How does a small protein grip a surface that mixes exposed backbone, greasy side chains and positive charge? The site considered here, on a FeoA-like domain-containing protein from Clostridia (a ferrous iron transporter component), has all three. Its strands offer hydrogen bonds and nonpolar patches, with arginines and lysine nearby, and a binder must repay the cost of displacing water from each.

Target sequence: MVVPLSQIDVGEWVSVVWVGSEKSMATRLQDLGFSPQEKICCILKGKPGGMRAYLVRNAVIGLRENNIGEIFVQTQSTDS

Starting design, an 80-residue minibinder: SSEEADEALRKNPPVIVLPDGDTDEKEVAQFYLELGRAHKRAVKAAGESKKDRENLRAFVRQLIGMSNSPEVIRELKALQ

Structure prediction before any mutation:
């Protein structure tokens, strides 16, 4: 099942499907590791509407809500 | 799993905040504090080995260097 990254809870590992952000931002996100098939995990949710942290490759990437809603991921078990 | 995410966090990963035009300095500083607290929780849950404590100090030092908020810096220093 493909959902926006914003729906992923802390501790949940998912695979990136595509990045729907504006072109320059999408390029930056992909350079950081938000590229198709990359496995990532949410490690911190801040305040509502605030920043969240994702483990991407060997780095912690802090993203704002806008960017989080524009990254689409595949969950492991939603169709079963 | 959350255990895998905690393990990766404890290894002192680099932290990158992706800049965008709406990013608020106070929001980012609070994010760094919350991230440092998550790291400390992960270290405590894993048994506080000497290596893990050393990594916590290094991770917090990274966050202090990135923060502009005196209050947040003070709280980050207290995590060490």
């Amino acid at each position: 099942m493909v959902v926006p990254l914003s729906q992923i809870d802390v501790g949940e590992w998912v695979s990136v499907v595509w990045v729907g952000s504006e072109k320059s931002m999408a390029t930056r996100l992909q350079d950081l590791g938000f590229s198709p098939q990359e496995k990532i995990c949410c490690i911190l949710k801040g305040k509502p509407g605030g920043m969240r942290a994702y483990l991407v490759r060997n780095a912690v990437i802090g993203l704002r809500e806008n960017n989080i809603g524009e990254i689409f991921v595949q969950t492991q078990s939603t169709d079963s | 799993s959350s255990e895998e995410a905690d393990e990766a966090l404890r290894k002192n990963p680099p932290v990158i905040v992706l800049p965008d035009g709406d990013t608020d300095e106070k929001e980012v500083a609070q994010f760094y504090l919350e991230l440092g607290r998550a790291h400390k929780r992960a270290v405590k849950a894993a048994g506080e080995s000497k290596k893990d404590r050393e990594n916590l100090r290094a991770f917090v030092r990274q966050l202090i260097g990135m923060s502009n908020s005196p209050e947040v810096i003070r709280e980050l220093k207290a995590l060490q």

All structures and binding effects described here are computed, and none has been measured. Each candidate mutates the binder and is compared with the working design, the best one up to that point.

## Candidate 1

What does E34D, a shorter acid in the binder's second helix, do?

Prediction: It is tolerated, and the working design stays. E34 only grazes target L44, G46 and K47, while D34 rests against L44. Keeping the charge and shifting this contact makes little difference.

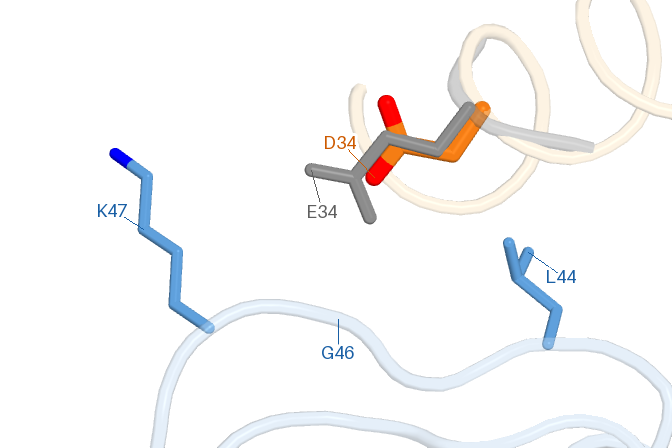
E34D near target L44, G46 and K47, with the old side chain gray, the new one orange and target residues blue. In every panel, a dashed line is a polar contact in that particular model; the text goes by what most predictions agree on, which may be fewer bonds.

## Candidate 2

How do the loop mutations K11R/P14K fare?

Prediction: The score is essentially level, so neither is kept. Position 11 makes no lasting target contact with either side chain. K14 gives up the proline's contact with target A59 but keeps the backbone hydrogen bond to V60, which needs no particular side chain. Binder E4 also loses its hydrogen bond to target W13, and binder E27 its packing against target M51.

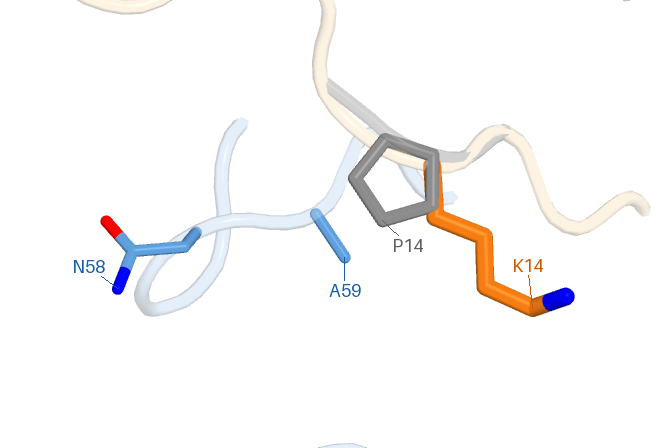
P14K beside target N58 and A59.

## Candidate 3

What follows from V15Y/E34R, in the binder's strand and second helix?

Prediction: The pair is strongly damaging and is dropped. V15 only brushes target V60; Y15 lies against A59 and I61 and takes over the backbone bond to V60, while binder P13 and P14 lose their contacts. This suggests a shifted strand pairing, which new contacts elsewhere do not offset. R34 meets target G46 and brings positive charge near K47, so either mutation could be responsible.

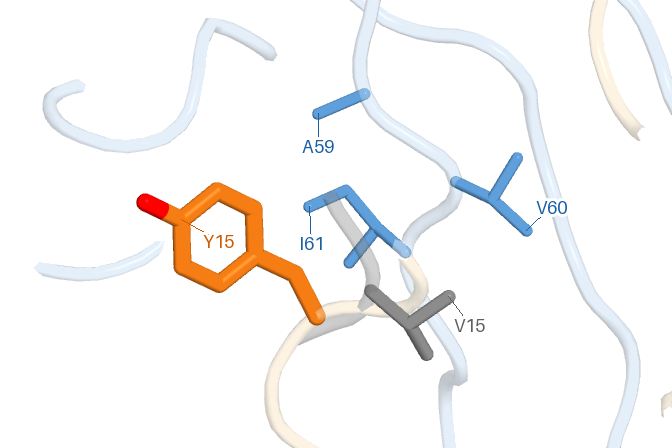
V15Y with target A59, V60 and I61.

## Candidate 4

What happens with F31D in the second helix?

Prediction: It is far inferior by the score and is discarded. F31 sits against target L44, M51, R52, A53 and G62, whereas the D31 variant cannot be placed reliably on the target. A small, charged group is probably a poor substitute for a ring covering this largely nonpolar patch.

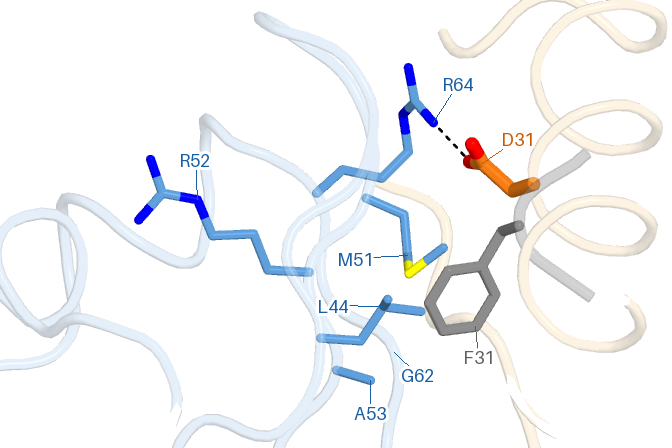
F31D among target L44, M51, R52, A53, G62 and R64.

## Candidate 5

What is the effect of D20A, in the loop after the binder's strand?

Prediction: It is tolerated without gain and is not adopted. D20 forms a salt bridge with target R64, which alanine hardly reaches. Binder E27 loses its bridge to R64 too, suggesting that these charge pairs add little net benefit, perhaps because water competes for them.

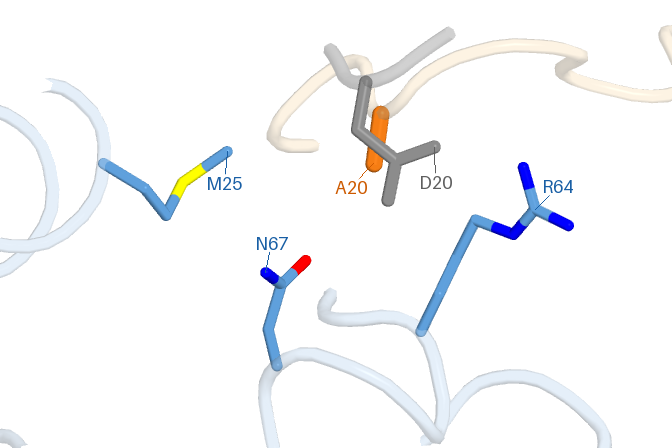
D20A near target M25, R64 and N67.

## Candidate 6

How does F31H, one ring for another, compare?

Prediction: It is severely damaging, and F31 stays. The phenylalanine's seat around target L44, M51 and A53 gives way to an uncertain binding arrangement. Histidine is aromatic but smaller and more polar, so together with F31D this points to a need for nonpolar bulk.

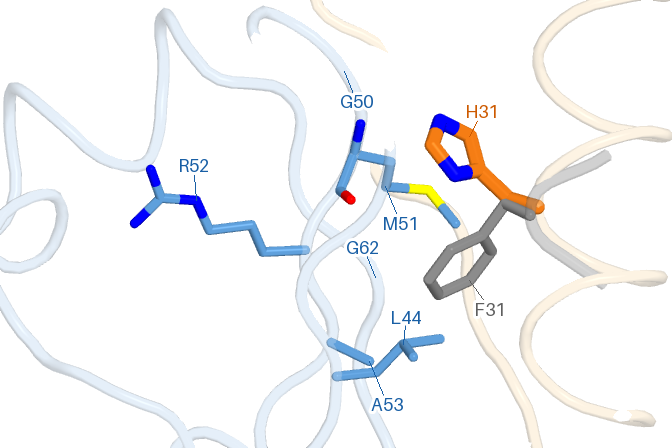
F31H among target L44, M51, R52, A53 and G62.

## Candidate 7

What comes of L9E/D20S, in the first helix and the loop after the strand?

Prediction: The pair is neutral and is left behind. L9 skims target I43 and V60, while E9 leans on I43, possibly through its carbon stem. S20 forfeits the salt bridge to target R64, again with no evident net cost.

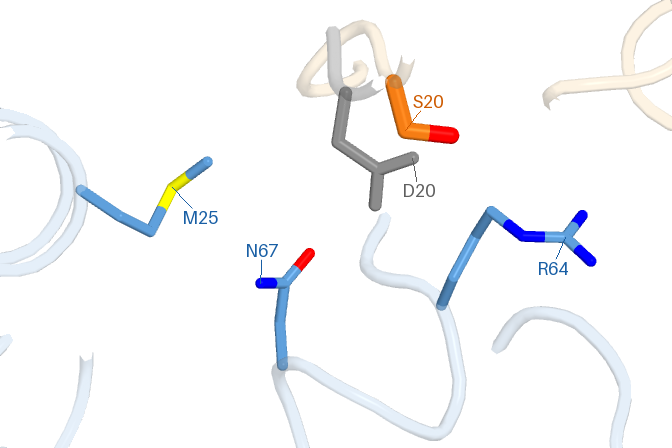
D20S near target M25, R64 and N67.

## Candidate 8

Does D22N, which removes a loop charge, matter?

Prediction: It is tolerated, leaving the working design unchanged. Both acid and amide make only glancing contact with target R64, so there is probably little attraction to lose. A new contact between binder V28 and target M51 brings no clear gain.

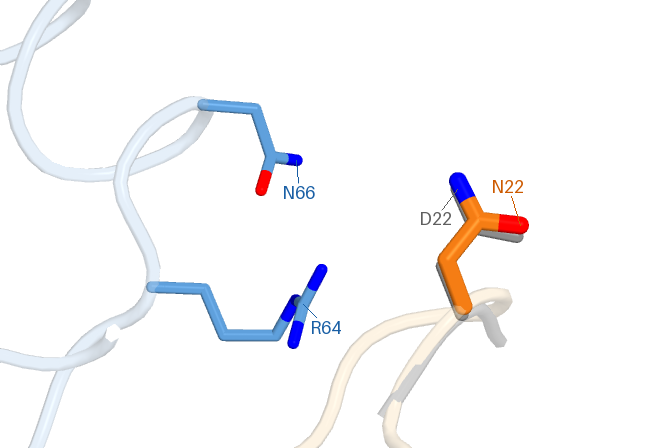
D22N near target R64 and N66.

## Candidate 9

What does E34D/K44E do in the second helix?

Prediction: The score barely moves, and the pair is not retained. D34 again settles against target L44. Binder position 44 has no persistent target contact as lysine or glutamate, which may be why reversing its charge goes unnoticed.

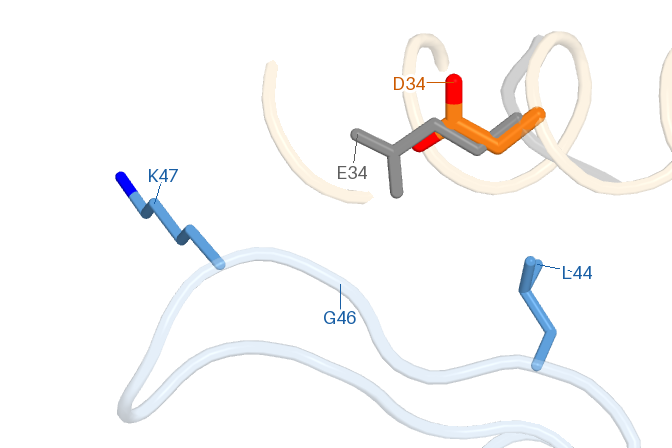
E34D beside target L44, G46 and K47.

## Candidate 10

How does L9V in the first helix fare?

Prediction: It is neither superior nor inferior by the score, so L9 remains. Valine sits against target I43, where leucine only skims I43 and V60. Closer contact from this smaller nonpolar group offers no evident advantage.

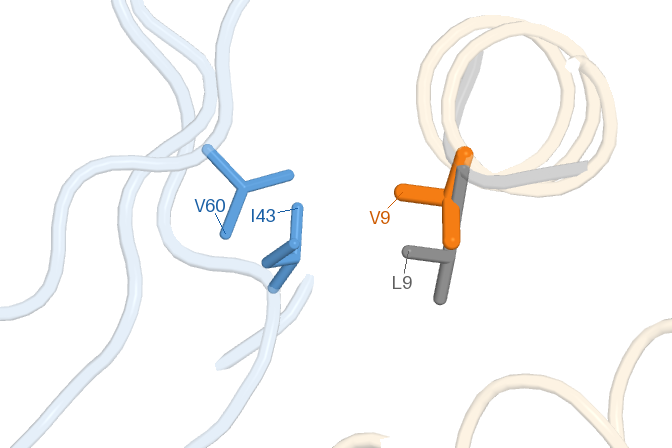
L9V next to target I43 and V60.

## Candidate 11

What about A38L in the second helix?

Prediction: It is advantageous and becomes the working design. A38 scarcely reaches target L44, but leucine extends onto I43, and binder E34 now rests on L44. Covering more nonpolar surface plausibly explains the gain. It comes despite the loss of three contacts: binder E4's hydrogen bond to target W13, L18's packing on target M25 and D20's bridge to target R64.

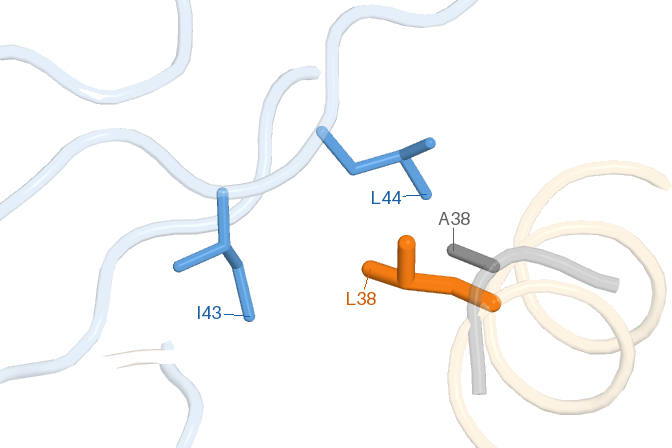
A38L with target I43 and L44.

## Candidate 12

What does L9E do now that binder L38 is present?

Prediction: It is strongly damaging and is rejected. E9 again presses on target I43, which L9 only grazes, and binder D20 regains its bridge to target R64. These contacts alone do not explain the fall. L9E was tolerated alongside D20S with A38 present, so context matters; one possibility is that L38, also on I43, leaves the acid less access to water.

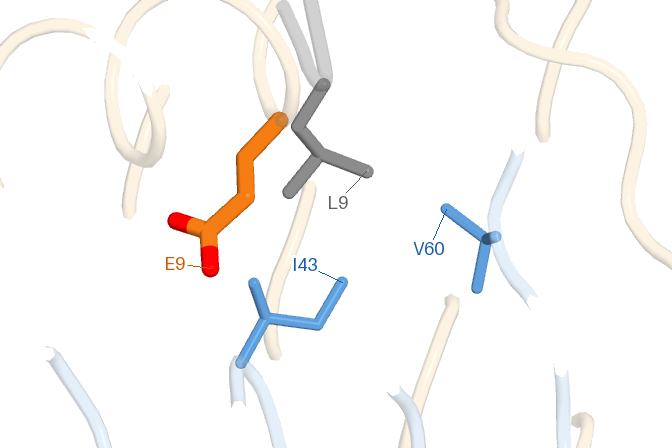
L9E next to target I43 and V60.

## Candidate 13

How does V17T in the binder's strand compare?

Prediction: It is tolerated but not carried forward. Threonine keeps valine's contact with target M51 and adds G62. Both side chains branch close to the backbone and suit strands, so shape may count for more than polarity here.

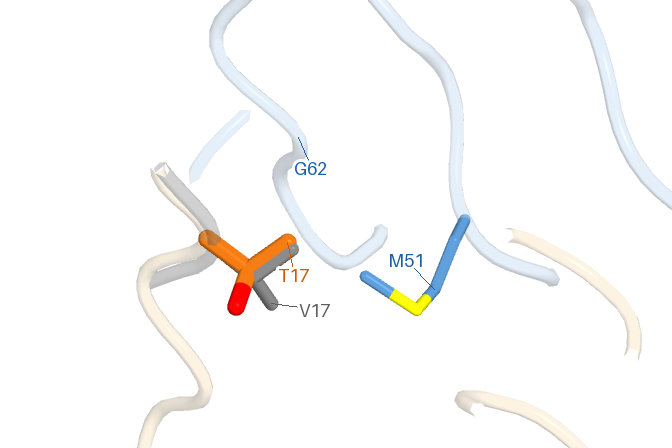
V17T with target M51 and G62.

## Candidate 14

What follows from A8P/P14K, in the first helix and the loop after it?

Prediction: The pair is superior by the score, and both join the working design. P8 contacts target L55 as alanine did, while K14 loses target A59 but holds the backbone bond to V60. Elsewhere, binder S1 gains a backbone bond to target G11, E4 packs against target W13 and P19 meets target M25. The first helix may be seated better, though neither mutation is tested alone.

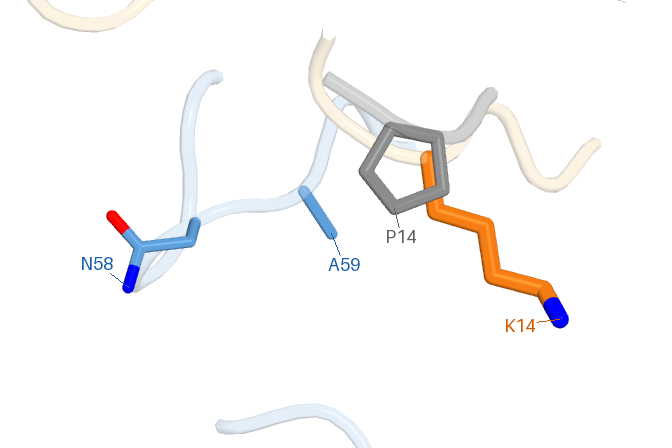
P14K near target N58 and A59.

## Candidate 15

What is the effect of L9M/L35R, one in each of the first two helices?

Prediction: The pair is heavily damaging and is discarded. Originally L35 lies against target L44 and V60, with L9 at the fringe of I43 and V60; the variant has no dependable docked structure. Arginine on that greasy patch is the likelier culprit, but a contribution from L9M cannot be excluded.

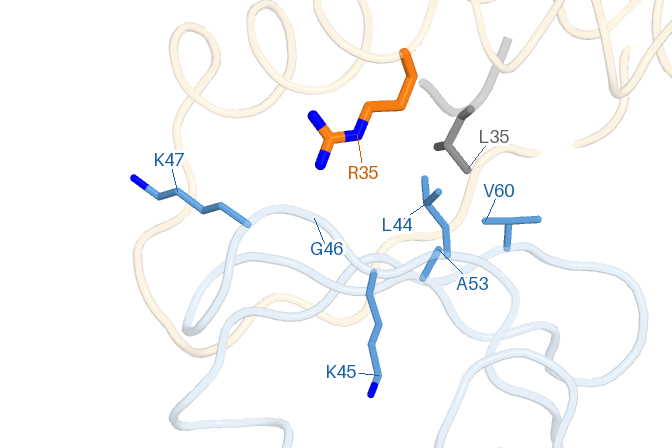
L35R laid onto the earlier design's pose, with target L44, K47, A53 and V60.

## Candidate 16

What does E4L in the first helix change?

Prediction: It is neutral by the score, and E4 stays. Glutamate both hydrogen-bonds to and lies against target W13, whereas leucine makes only slight contact. Hydrogen bonds from binder S1 to target G11 and binder E27 to target M51 also vanish, suggesting these peripheral links are dispensable.

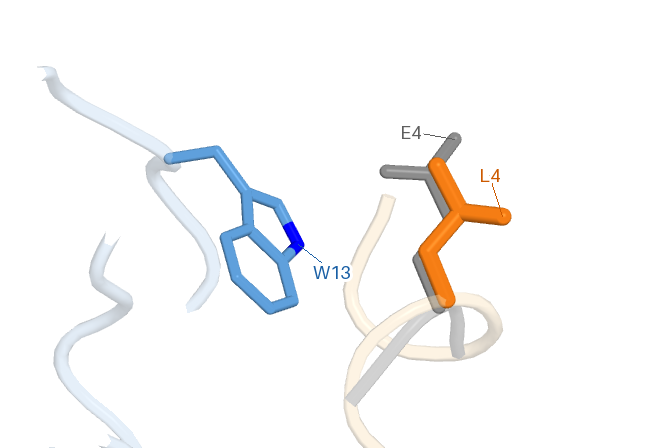
E4L beside target W13.

## Candidate 17

How does P8L/I16Y, in the first helix and the strand, fare?

Prediction: It is inferior by the score and is not kept. L8 adds target W13 to the L55 contact. Y16 retains isoleucine's packing on target L32 and I61 and its backbone bonds to V60 and G62, and adds A59. However, binder S1 loses target G11 and binder L18 loses target R28. The larger side chains may displace their neighbours, but their effects cannot be separated.

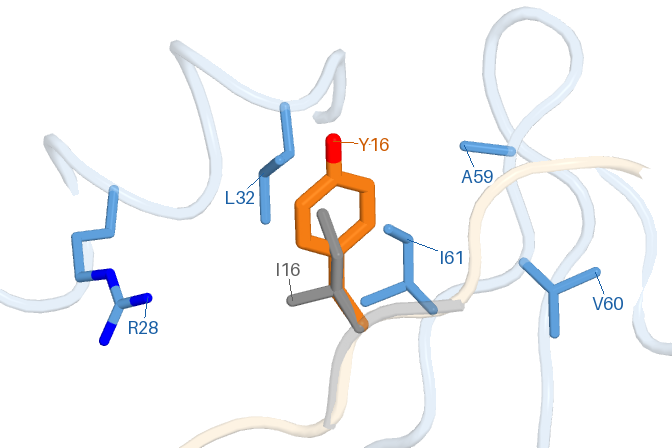
I16Y among target R28, L32, A59, V60 and I61.

## Candidate 18

What comes of P19K/E34D, in the loop after the strand and the second helix?

Prediction: The pair is advantageous, and both are adopted. P19 rests against target M25 and R64; K19 instead makes a backbone hydrogen bond with target R28, and binder D20 recovers its bridge to R64. D34 keeps the contact with target L44. Since E34D was neutral earlier, a loop freed from proline's constraint is a plausible cause, though P19K is never isolated.

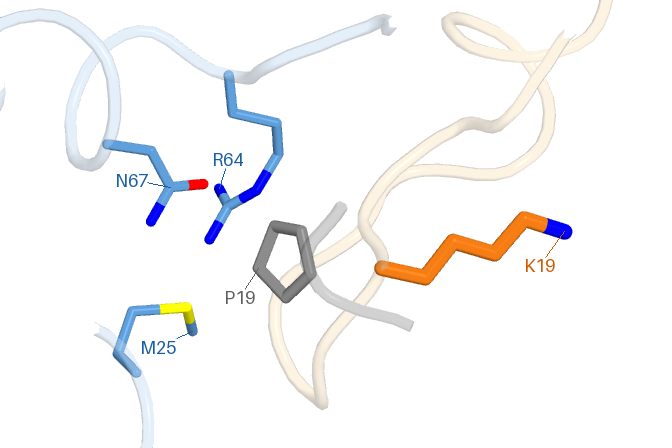
P19K near target M25, R64 and N67.

## What the target wants

The best design overall is candidate 18, which carries A8P/P14K/P19K/E34D/A38L. It is far superior to the start by the score, and its interface is modelled with confidence.

Final sequence: SSEEADEPLRKNPKVIVLKDGDTDEKEVAQFYLDLGRLHKRAVKAAGESKKDRENLRAFVRQLIGMSNSPEVIRELKALQ

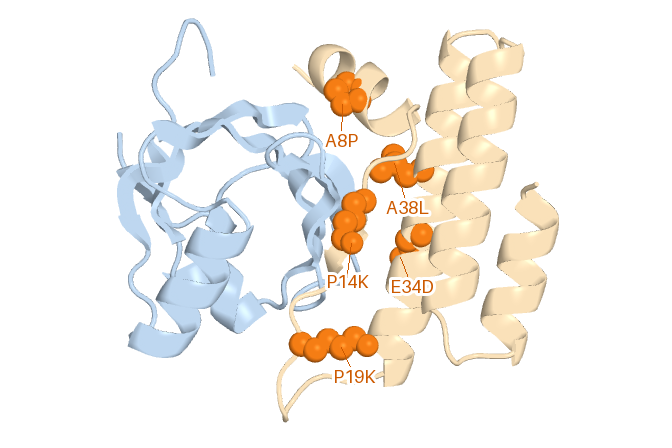
The final complex, with the target pale blue, the binder pale orange and side chains that differ from the start as orange spheres.

The predictions favor a paired strand flanked by nonpolar side chains. Binder K14, I16 and L18 make backbone bonds to target V60 and G62, with I16 covering target L32 and I61, and L18 covering M25, R28, L29 and L63. In the second helix, they favor phenylalanine at 31 over the patch around target M51 and A53, leucine at 35 against target L44 and V60, and leucine at 38 reaching target I43.

The edges look more permissive. Binder positions 4, 17, 20 and 22 accept the substitutions tried, and 34 takes either acid. A8P/P14K and P19K/E34D are favored as pairs.

The predictions argue against aspartate or histidine at 31, and against glutamate at 9 in the L38 design. Arginine at 34 or 35 and tyrosine at 15 or 16 also call for caution, although each appears only in an unfavorable pair.